# Shaping a minibinder to glutathione S-transferase P

A tryptophan on glutathione S-transferase P joins a nearby phenylalanine to form an aromatic patch, and the second helix of a 72-residue minibinder lies across it. All structures and binding outcomes here are computed predictions, not measurements.

Target sequence: MPPYTIVYFPVRGRCEAMRLLLADQGQSWKEEVVTGDSWVKGSLKSTCLYGQLPKFEDGDLILYQSNAILRHLGRSLGLYGKDQKEAALVDMANDGVEDLRCKYVTLIYTKYEEGKDDYVKALPGHLKPFETLLSQNQGGKAFIVGDQISFADYNLLDLLLIHQVLAPGCLDNFPLLSAYVARLSARPKIKAFLSSPDHVNRPINGNGKQ

Starting binder sequence: GPVVSEEKQAEAREAVKEAGSLEEFVDLHSAVMEEVGAAKKLDPEERKELDAFLDELLKIFQENMEERRRRQ

This is the structural model for those sequences.
Amino acid sequence: MPPYTIVYFPVRGRCEAMRLLLADQGQSWKEEVVTGDSWVKGSLKSTCLYGQLPKFEDGDLILYQSNAILRHLGRSLGLYGKDQKEAALVDMANDGVEDLRCKYVTLIYTKYEEGKDDYVKALPGHLKPFETLLSQNQGGKAFIVGDQISFADYNLLDLLLIHQVLAPGCLDNFPLLSAYVARLSARPKIKAFLSSPDHVNRPINGNGKQ
Amino acid sequence: GPVVSEEKQAEAREAVKEAGSLEEFVDLHSAVMEEVGAAKKLDPEERKELDAFLDELLKIFQENMEERRRRQ
Repeated sequence: MPPYTIVYFPVRGRCEAMRLLLADQGQSWKEEVVTGDSWVKGSLKSTCLYGQLPKFEDGDLILYQSNAILRHLGRSLGLYGKDQKEAALVDMANDGVEDLRCKYVTLIYTKYEEGKDDYVKALPGHLKPFETLLSQNQGGKAFIVGDQISFADYNLLDLLLIHQVLAPGCLDNFPLLSAYVARLSARPKIKAFLSSPDHVNRPINGNGKQ
Repeated sequence: GPVVSEEKQAEAREAVKEAGSLEEFVDLHSAVMEEVGAAKKLDPEERKELDAFLDELLKIFQENMEERRRRQ
């Protein structure tokens, strides 16, 4: 029986990174799919600490906030760098992922039609810091930080994959990021997850835009 | 009948007034789309109707967030 439960809508949203993490780490988890009625009419929203999903269960531990959940898993599964210095760098990288994800969410939900062209034009500038981080770590042949995968890698992988959908070819001028996505996607359990019906059929966003 | 029933439209309009952040608005969007996606495949006119409703919710959200900011 899995100790983990993801409580979320049937979308990738802010949960696909933790799903990638759990899959790659060989962990089982339960999907508790939230319906529109249970959220709008029911009491579920009011029981959530910040009135938001995802909600995550690890036995008796209840967590909210997707990045707190990722960090919890990072601590629990040894995905937080080899020492204090690497842990700080993992946090720095993940906070950069969150910064760009916030820009993405704002585009998708509030200004997709009128804002997409400008967003895509600005995207190379937003991606460059990640290419730089890779270039400074073993020539980009390892992970975003160090020589061990961390929760920031799963969050960055999801972020890059959804941006390739929004802007096909956006990584063409970033050889290290391109190779990084290919390398992580080829990991056996990630490859299996990315080709699974659950992942393939799960929409990226809750409004049908991508 | 409408893509989103009149009852559910009214519920969503009330719910969006309680959304105090972009993330709460995103969750409401996901809830509306879960119901639509579970119900049926939409033709082009139905998609246009849905998009118009979702745009209305966005407008309400933005006006409400602007009003809340003004009161602080």

Each candidate changes the binder alone, and is built on and compared with the best design so far.

## Along the second helix

A colleague thinks Glu24Trp binds more poorly than the starting design. Do the predictions agree?

Yes, predicted binding is weaker. In the binder's second helix, Glu24 forms a salt bridge with target Lys45 and rests against target Gln52. Tryptophan touches both and adds a hydrogen bond to the backbone of target Tyr50, but these apparently cannot replace the charge pairing. Glu24 stays.

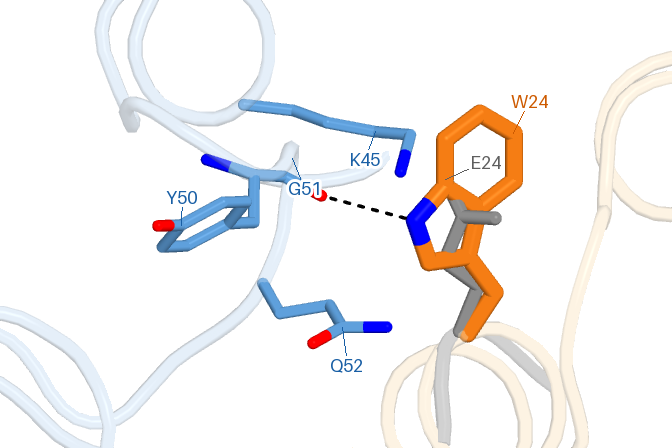
Glu24Trp is shown with Lys45, Tyr50 and Gln52, with the old side chain gray, the new one orange and these target residues blue. The close-ups each come from a single predicted structure, whose polar contacts are dashed; a bond that most other predictions lack is treated as absent in the text.

Would you expect Glu34Gly to loosen the binder's hold?

No, the modelled hold tightens, and Gly34 is carried forward. Glu34 lies against target Pro10 and Thr35 and hydrogen-bonds to the backbone of target Gly36, whereas glycine only grazes the first two. Its neighbours gain, however: binder Ala31 makes a backbone-to-backbone hydrogen bond with target Gly36, and binder Glu35 bonds to target Thr35 and Gly36. Farther away, binder Glu23 eases off target Gln52. Removing the side chain may let the helix settle closer to the target's backbone.

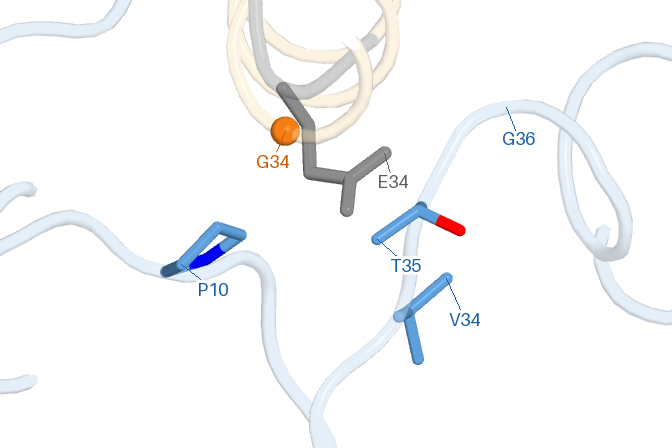
Glu34Gly is shown with target Pro10, Thr35 and Gly36.

Does binding survive His29Ile intact?

Yes, and it is predicted to improve, so Ile29 is kept. Both side chains reach from the second helix to target Tyr109 and Asn207, so the contacts alone do not explain the gain. Nonpolar isoleucine plausibly suits the tyrosine ring better than polar histidine does.

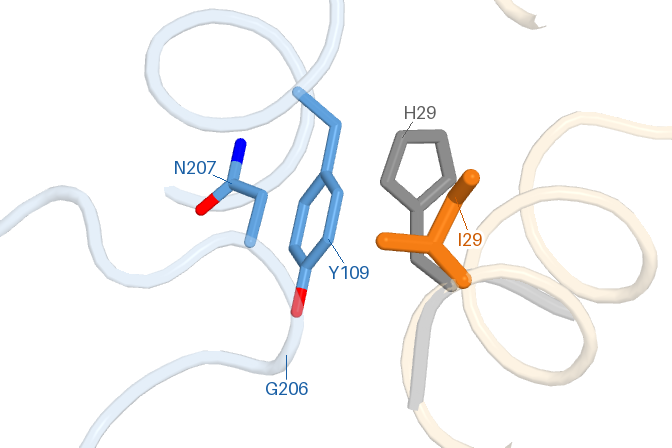
His29Ile is shown with target Tyr109, Gly206 and Asn207.

## The third helix and the central face

Would you keep Arg47Glu + Gln62Met or drop it?

Either way, predicted binding hardly shifts, and the pair is not carried forward. In the binder's third helix, Arg47 hydrogen-bonds to the backbone of target Asn207, and Gln62 brushes target Thr110. Neither replacement keeps a steady contact, which suggests that these interactions contribute little.

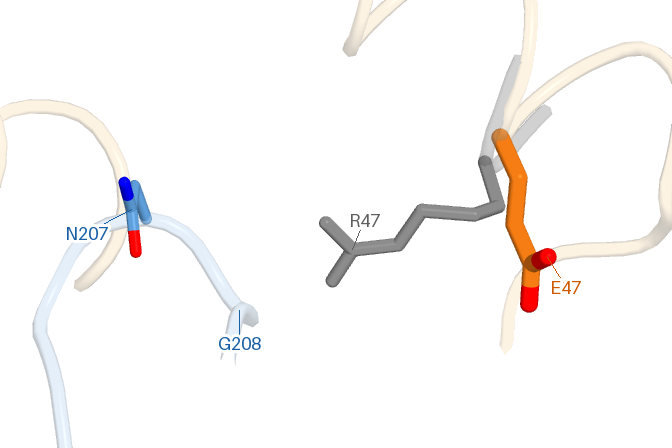
Arg47Glu is shown with target Asn207 and Gly208.

Does Glu23Leu + Asp27Met bring a gain in affinity?

No, it reduces predicted affinity and is set aside. In the second helix, Leu23 leans on target Gln52, which Glu23 only skims in the best design so far. Met27 keeps the aspartate's contacts with target Phe9 and Trp39, but merely rests against target Leu53, where Asp27 hydrogen-bonds to the backbone. Losing that bond is a plausible cost, though neither change is tested alone.

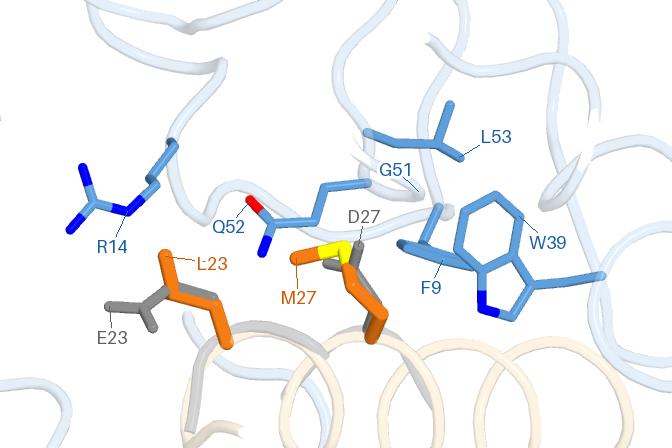
Glu23Leu + Asp27Met is shown with target Phe9, Arg14, Trp39, Gln52 and Leu53.

Is a colleague right to suppose that Met33Leu + Ala38Tyr binds more poorly?

No, computed binding is comparable, and neither change is adopted. Late in the second helix, Met33 meets target Gly206 and Asn207, while the shorter leucine scarcely reaches Gly206. Tyr38 finds target Pro203, where alanine has no steady partner. The loss and gain may cancel, or both may be minor.

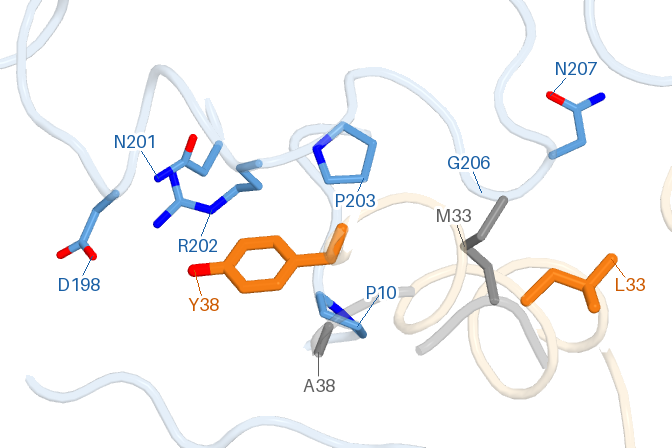
Met33Leu + Ala38Tyr is shown with target Pro203, Gly206 and Asn207.

## Around the target's Lys41 and Tyr109

Should Glu11Gln loosen the binder's grip?

No, the predicted grip is about the same, and Glu11 remains. This first-helix residue lies against target Lys41 as either glutamate or glutamine. The similarly shaped amide preserves the contact, so the charge seems dispensable, and the new contact between binder Ala38 and target Pro203 brings no evident benefit.

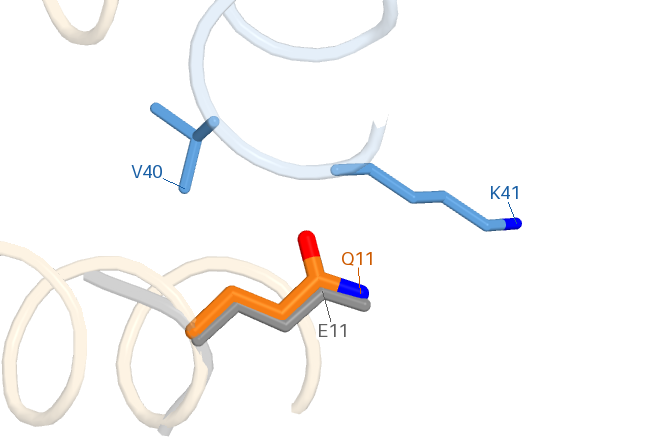
Glu11Gln is shown with target Val40 and Lys41.

Does binding come through Ile29Lys intact?

No, it weakens in the prediction, so Ile29 stays. Lysine still touches target Tyr109 but loses target Asn207. A charged group is costly to shield from water, and isoleucine's advantage over both lysine and histidine suggests a preference for a nonpolar side chain here.

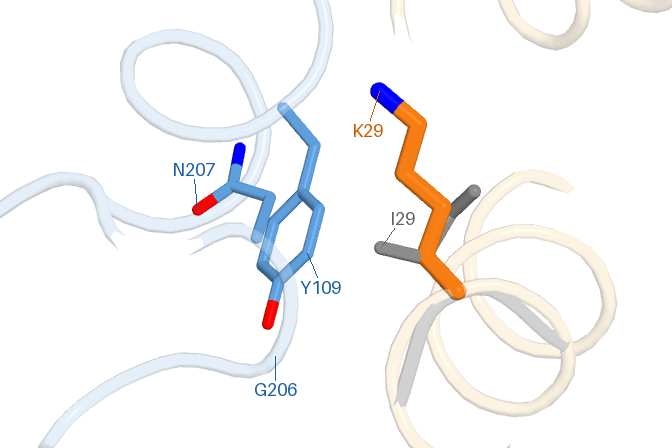
Ile29Lys is shown with target Tyr109, Gly206 and Asn207.

Would you keep or drop Lys8Met + Gly37Leu?

Keep it: predicted binding improves, and both changes go forward. In the first helix, Met8 trades lysine's salt bridge with target Asp37 for packing against target Gly36, Val40 and Lys41. In the second, Leu37 reaches target Pro203, Asn207 and Gly208, where glycine has no lasting contact.

Binder Ala38 also meets target Pro203, while binder Met33 leaves target Gly206 and Asn207, and binder Glu35 loses its bond to target Gly36. Added nonpolar packing may explain the gain, but neither change can take the credit alone.

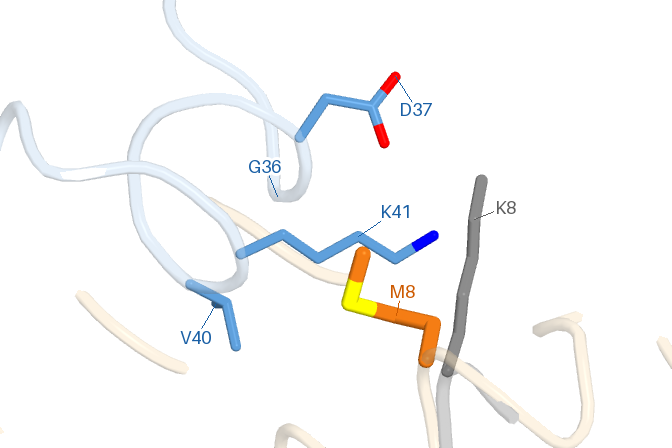
Lys8Met is shown with target Gly36, Asp37, Val40 and Lys41.

## The two ends of the second helix

Is Glu24Asp a change that raises affinity?

No, expected affinity is essentially unchanged, and Glu24 stays. The shorter aspartate keeps the salt bridge to target Lys45 and hydrogen-bonds to target Gln52. Set beside the tryptophan result, this suggests that negative charge matters more than exact length.

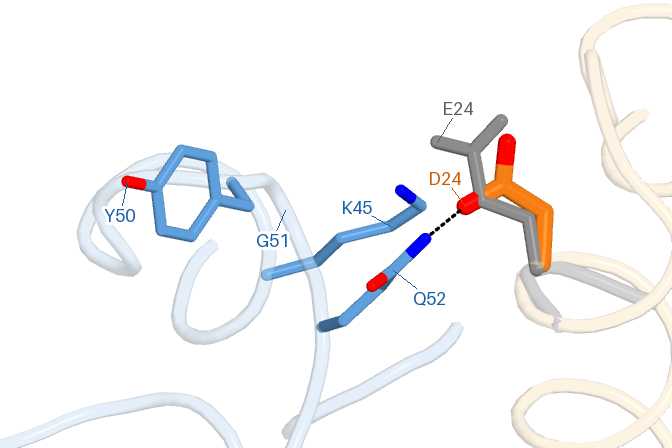
Glu24Asp is shown with target Lys45 and Gln52.

A colleague expects Glu35Gly to bind more poorly than the best design so far. Is that so?

No, the two are comparable in predicted binding, and Glu35 remains. Glutamate rests on target Thr35, whereas glycine only brushes target Pro10. The threonine contact appears to be worth little.

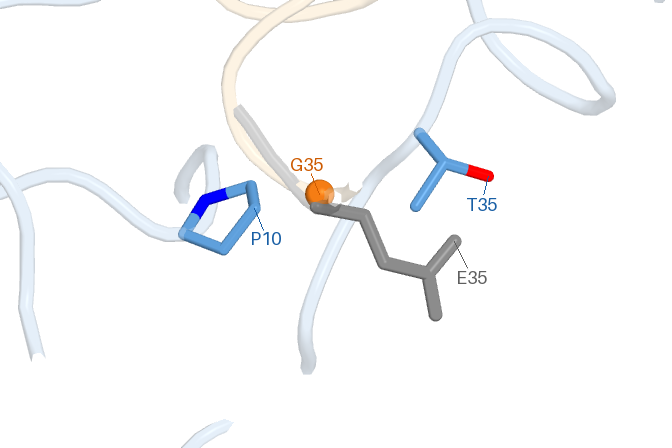
Glu35Gly is shown with target Pro10 and Thr35.

Would you expect Glu24Asp + Glu35Gly to loosen the hold?

No, the computed hold stays level, and the pair is not adopted. Asp24 again pairs with target Lys45 and bonds to target Gln52, while Gly35 gives up target Thr35 for a faint touch on target Pro10. Together they behave much as they do apart.

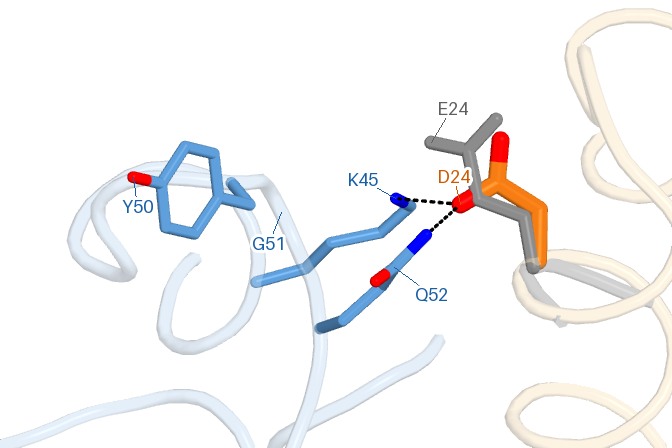
Glu24Asp is shown with target Lys45, Tyr50, Gly51 and Gln52.

Does binding survive Ala38Tyr on its own?

Yes, predicted binding is intact, though no better, so Ala38 stays. Alanine already touches target Pro203. Tyrosine adds target Asn201 and Arg202, plus a hydrogen bond to target Asp198. The contacts do not explain why this wider footprint earns nothing.

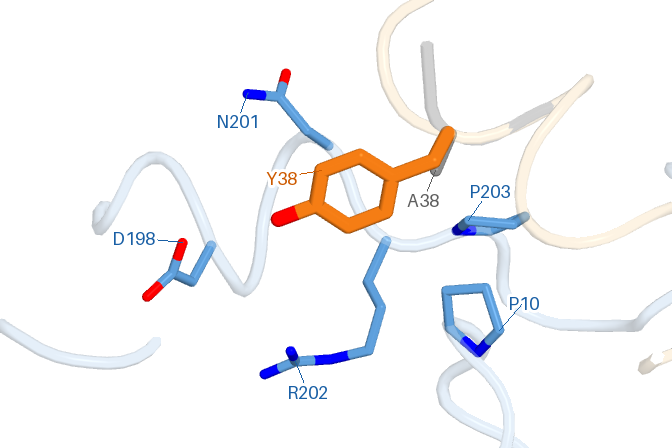
Ala38Tyr is shown with target Asp198, Asn201, Arg202 and Pro203.

## The flanking helices

Is Met8Arg a change to keep or to drop?

Either would do, since modelled binding barely moves, and Met8 stays. Arginine keeps target Gly36, gives up target Val40 and Lys41, and restores the salt bridge to target Asp37. Charge pairing and nonpolar packing seem to serve about equally here.

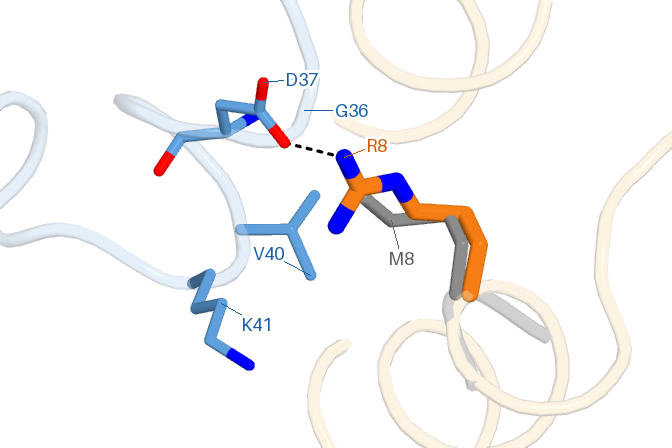
Met8Arg is shown with target Gly36, Asp37, Val40 and Lys41.

Does Glu7Asp increase affinity?

No, predicted affinity is much the same, and Glu7 is retained. Both acids form a salt bridge from the first helix to target Lys41. The longer glutamate also lies against that lysine, which apparently adds little.

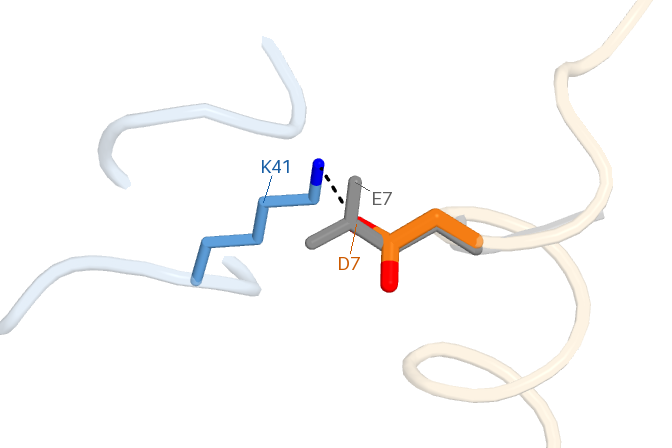
Glu7Asp is shown with target Lys41.

Is it true, as a colleague believes, that Asp51Arg binds more poorly?

No, predicted binding is comparable, and Asp51 stays. From the third helix, aspartate grazes target Lys209, and arginine extends that light touch to target Asn207 and Gly208. Binder Leu37 loses its contacts with this loop, while binder Met33 gains target Pro203 and Gly206, and binder Leu28 gains target Val40. The packing may simply be redistributed.

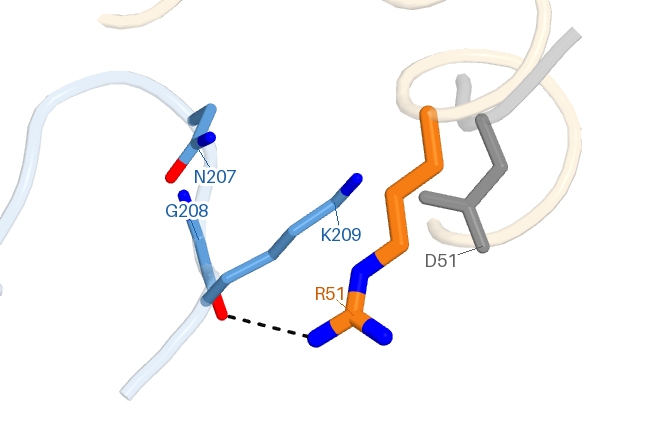
Asp51Arg is shown with target Asn207, Gly208 and Lys209.

## The whole interface

The best design overall carries Lys8Met + His29Ile + Glu34Gly + Gly37Leu, and is predicted to bind far better than the start, with a confidently modelled interface.

Final binder sequence: GPVVSEEMQAEAREAVKEAGSLEEFVDLISAVMGEVLAAKKLDPEERKELDAFLDELLKIFQENMEERRRRQ

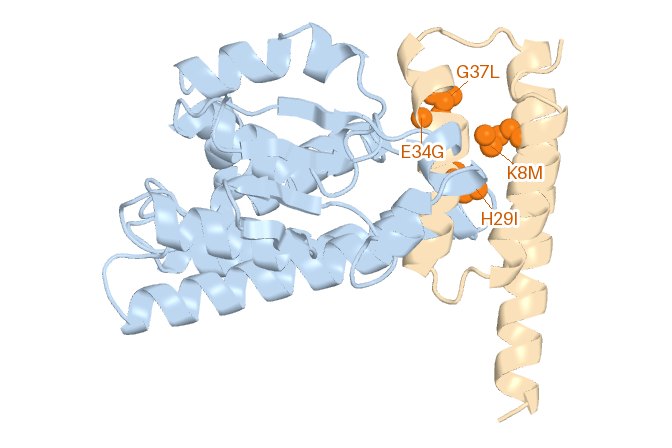
The final complex is shown with the target pale blue, the binder pale orange and the side chains that differ from the start as orange spheres.

The predictions favor a binder whose second helix carries the interface. Its Asp27 and Ala31 cover target Phe9 and Trp39, and its Val26 and Ile29 meet target Tyr109. On the binder, they favor a nonpolar side chain at 29, glycine at 34 and either acid at 24, facing target Lys45. Binder Glu23 and Glu7 add salt bridges to target Arg14 and Lys41, respectively. Binder Met8 and Leu37 help as a pair, though arginine serves comparably at 8.

The predictions argue against lysine at binder position 29, tryptophan at 24, and replacing the acids at 23 and 27 together with nonpolar residues. Larger side chains at the binder's rim, such as Tyr38 or Arg51, are tolerated but bring no predicted gain.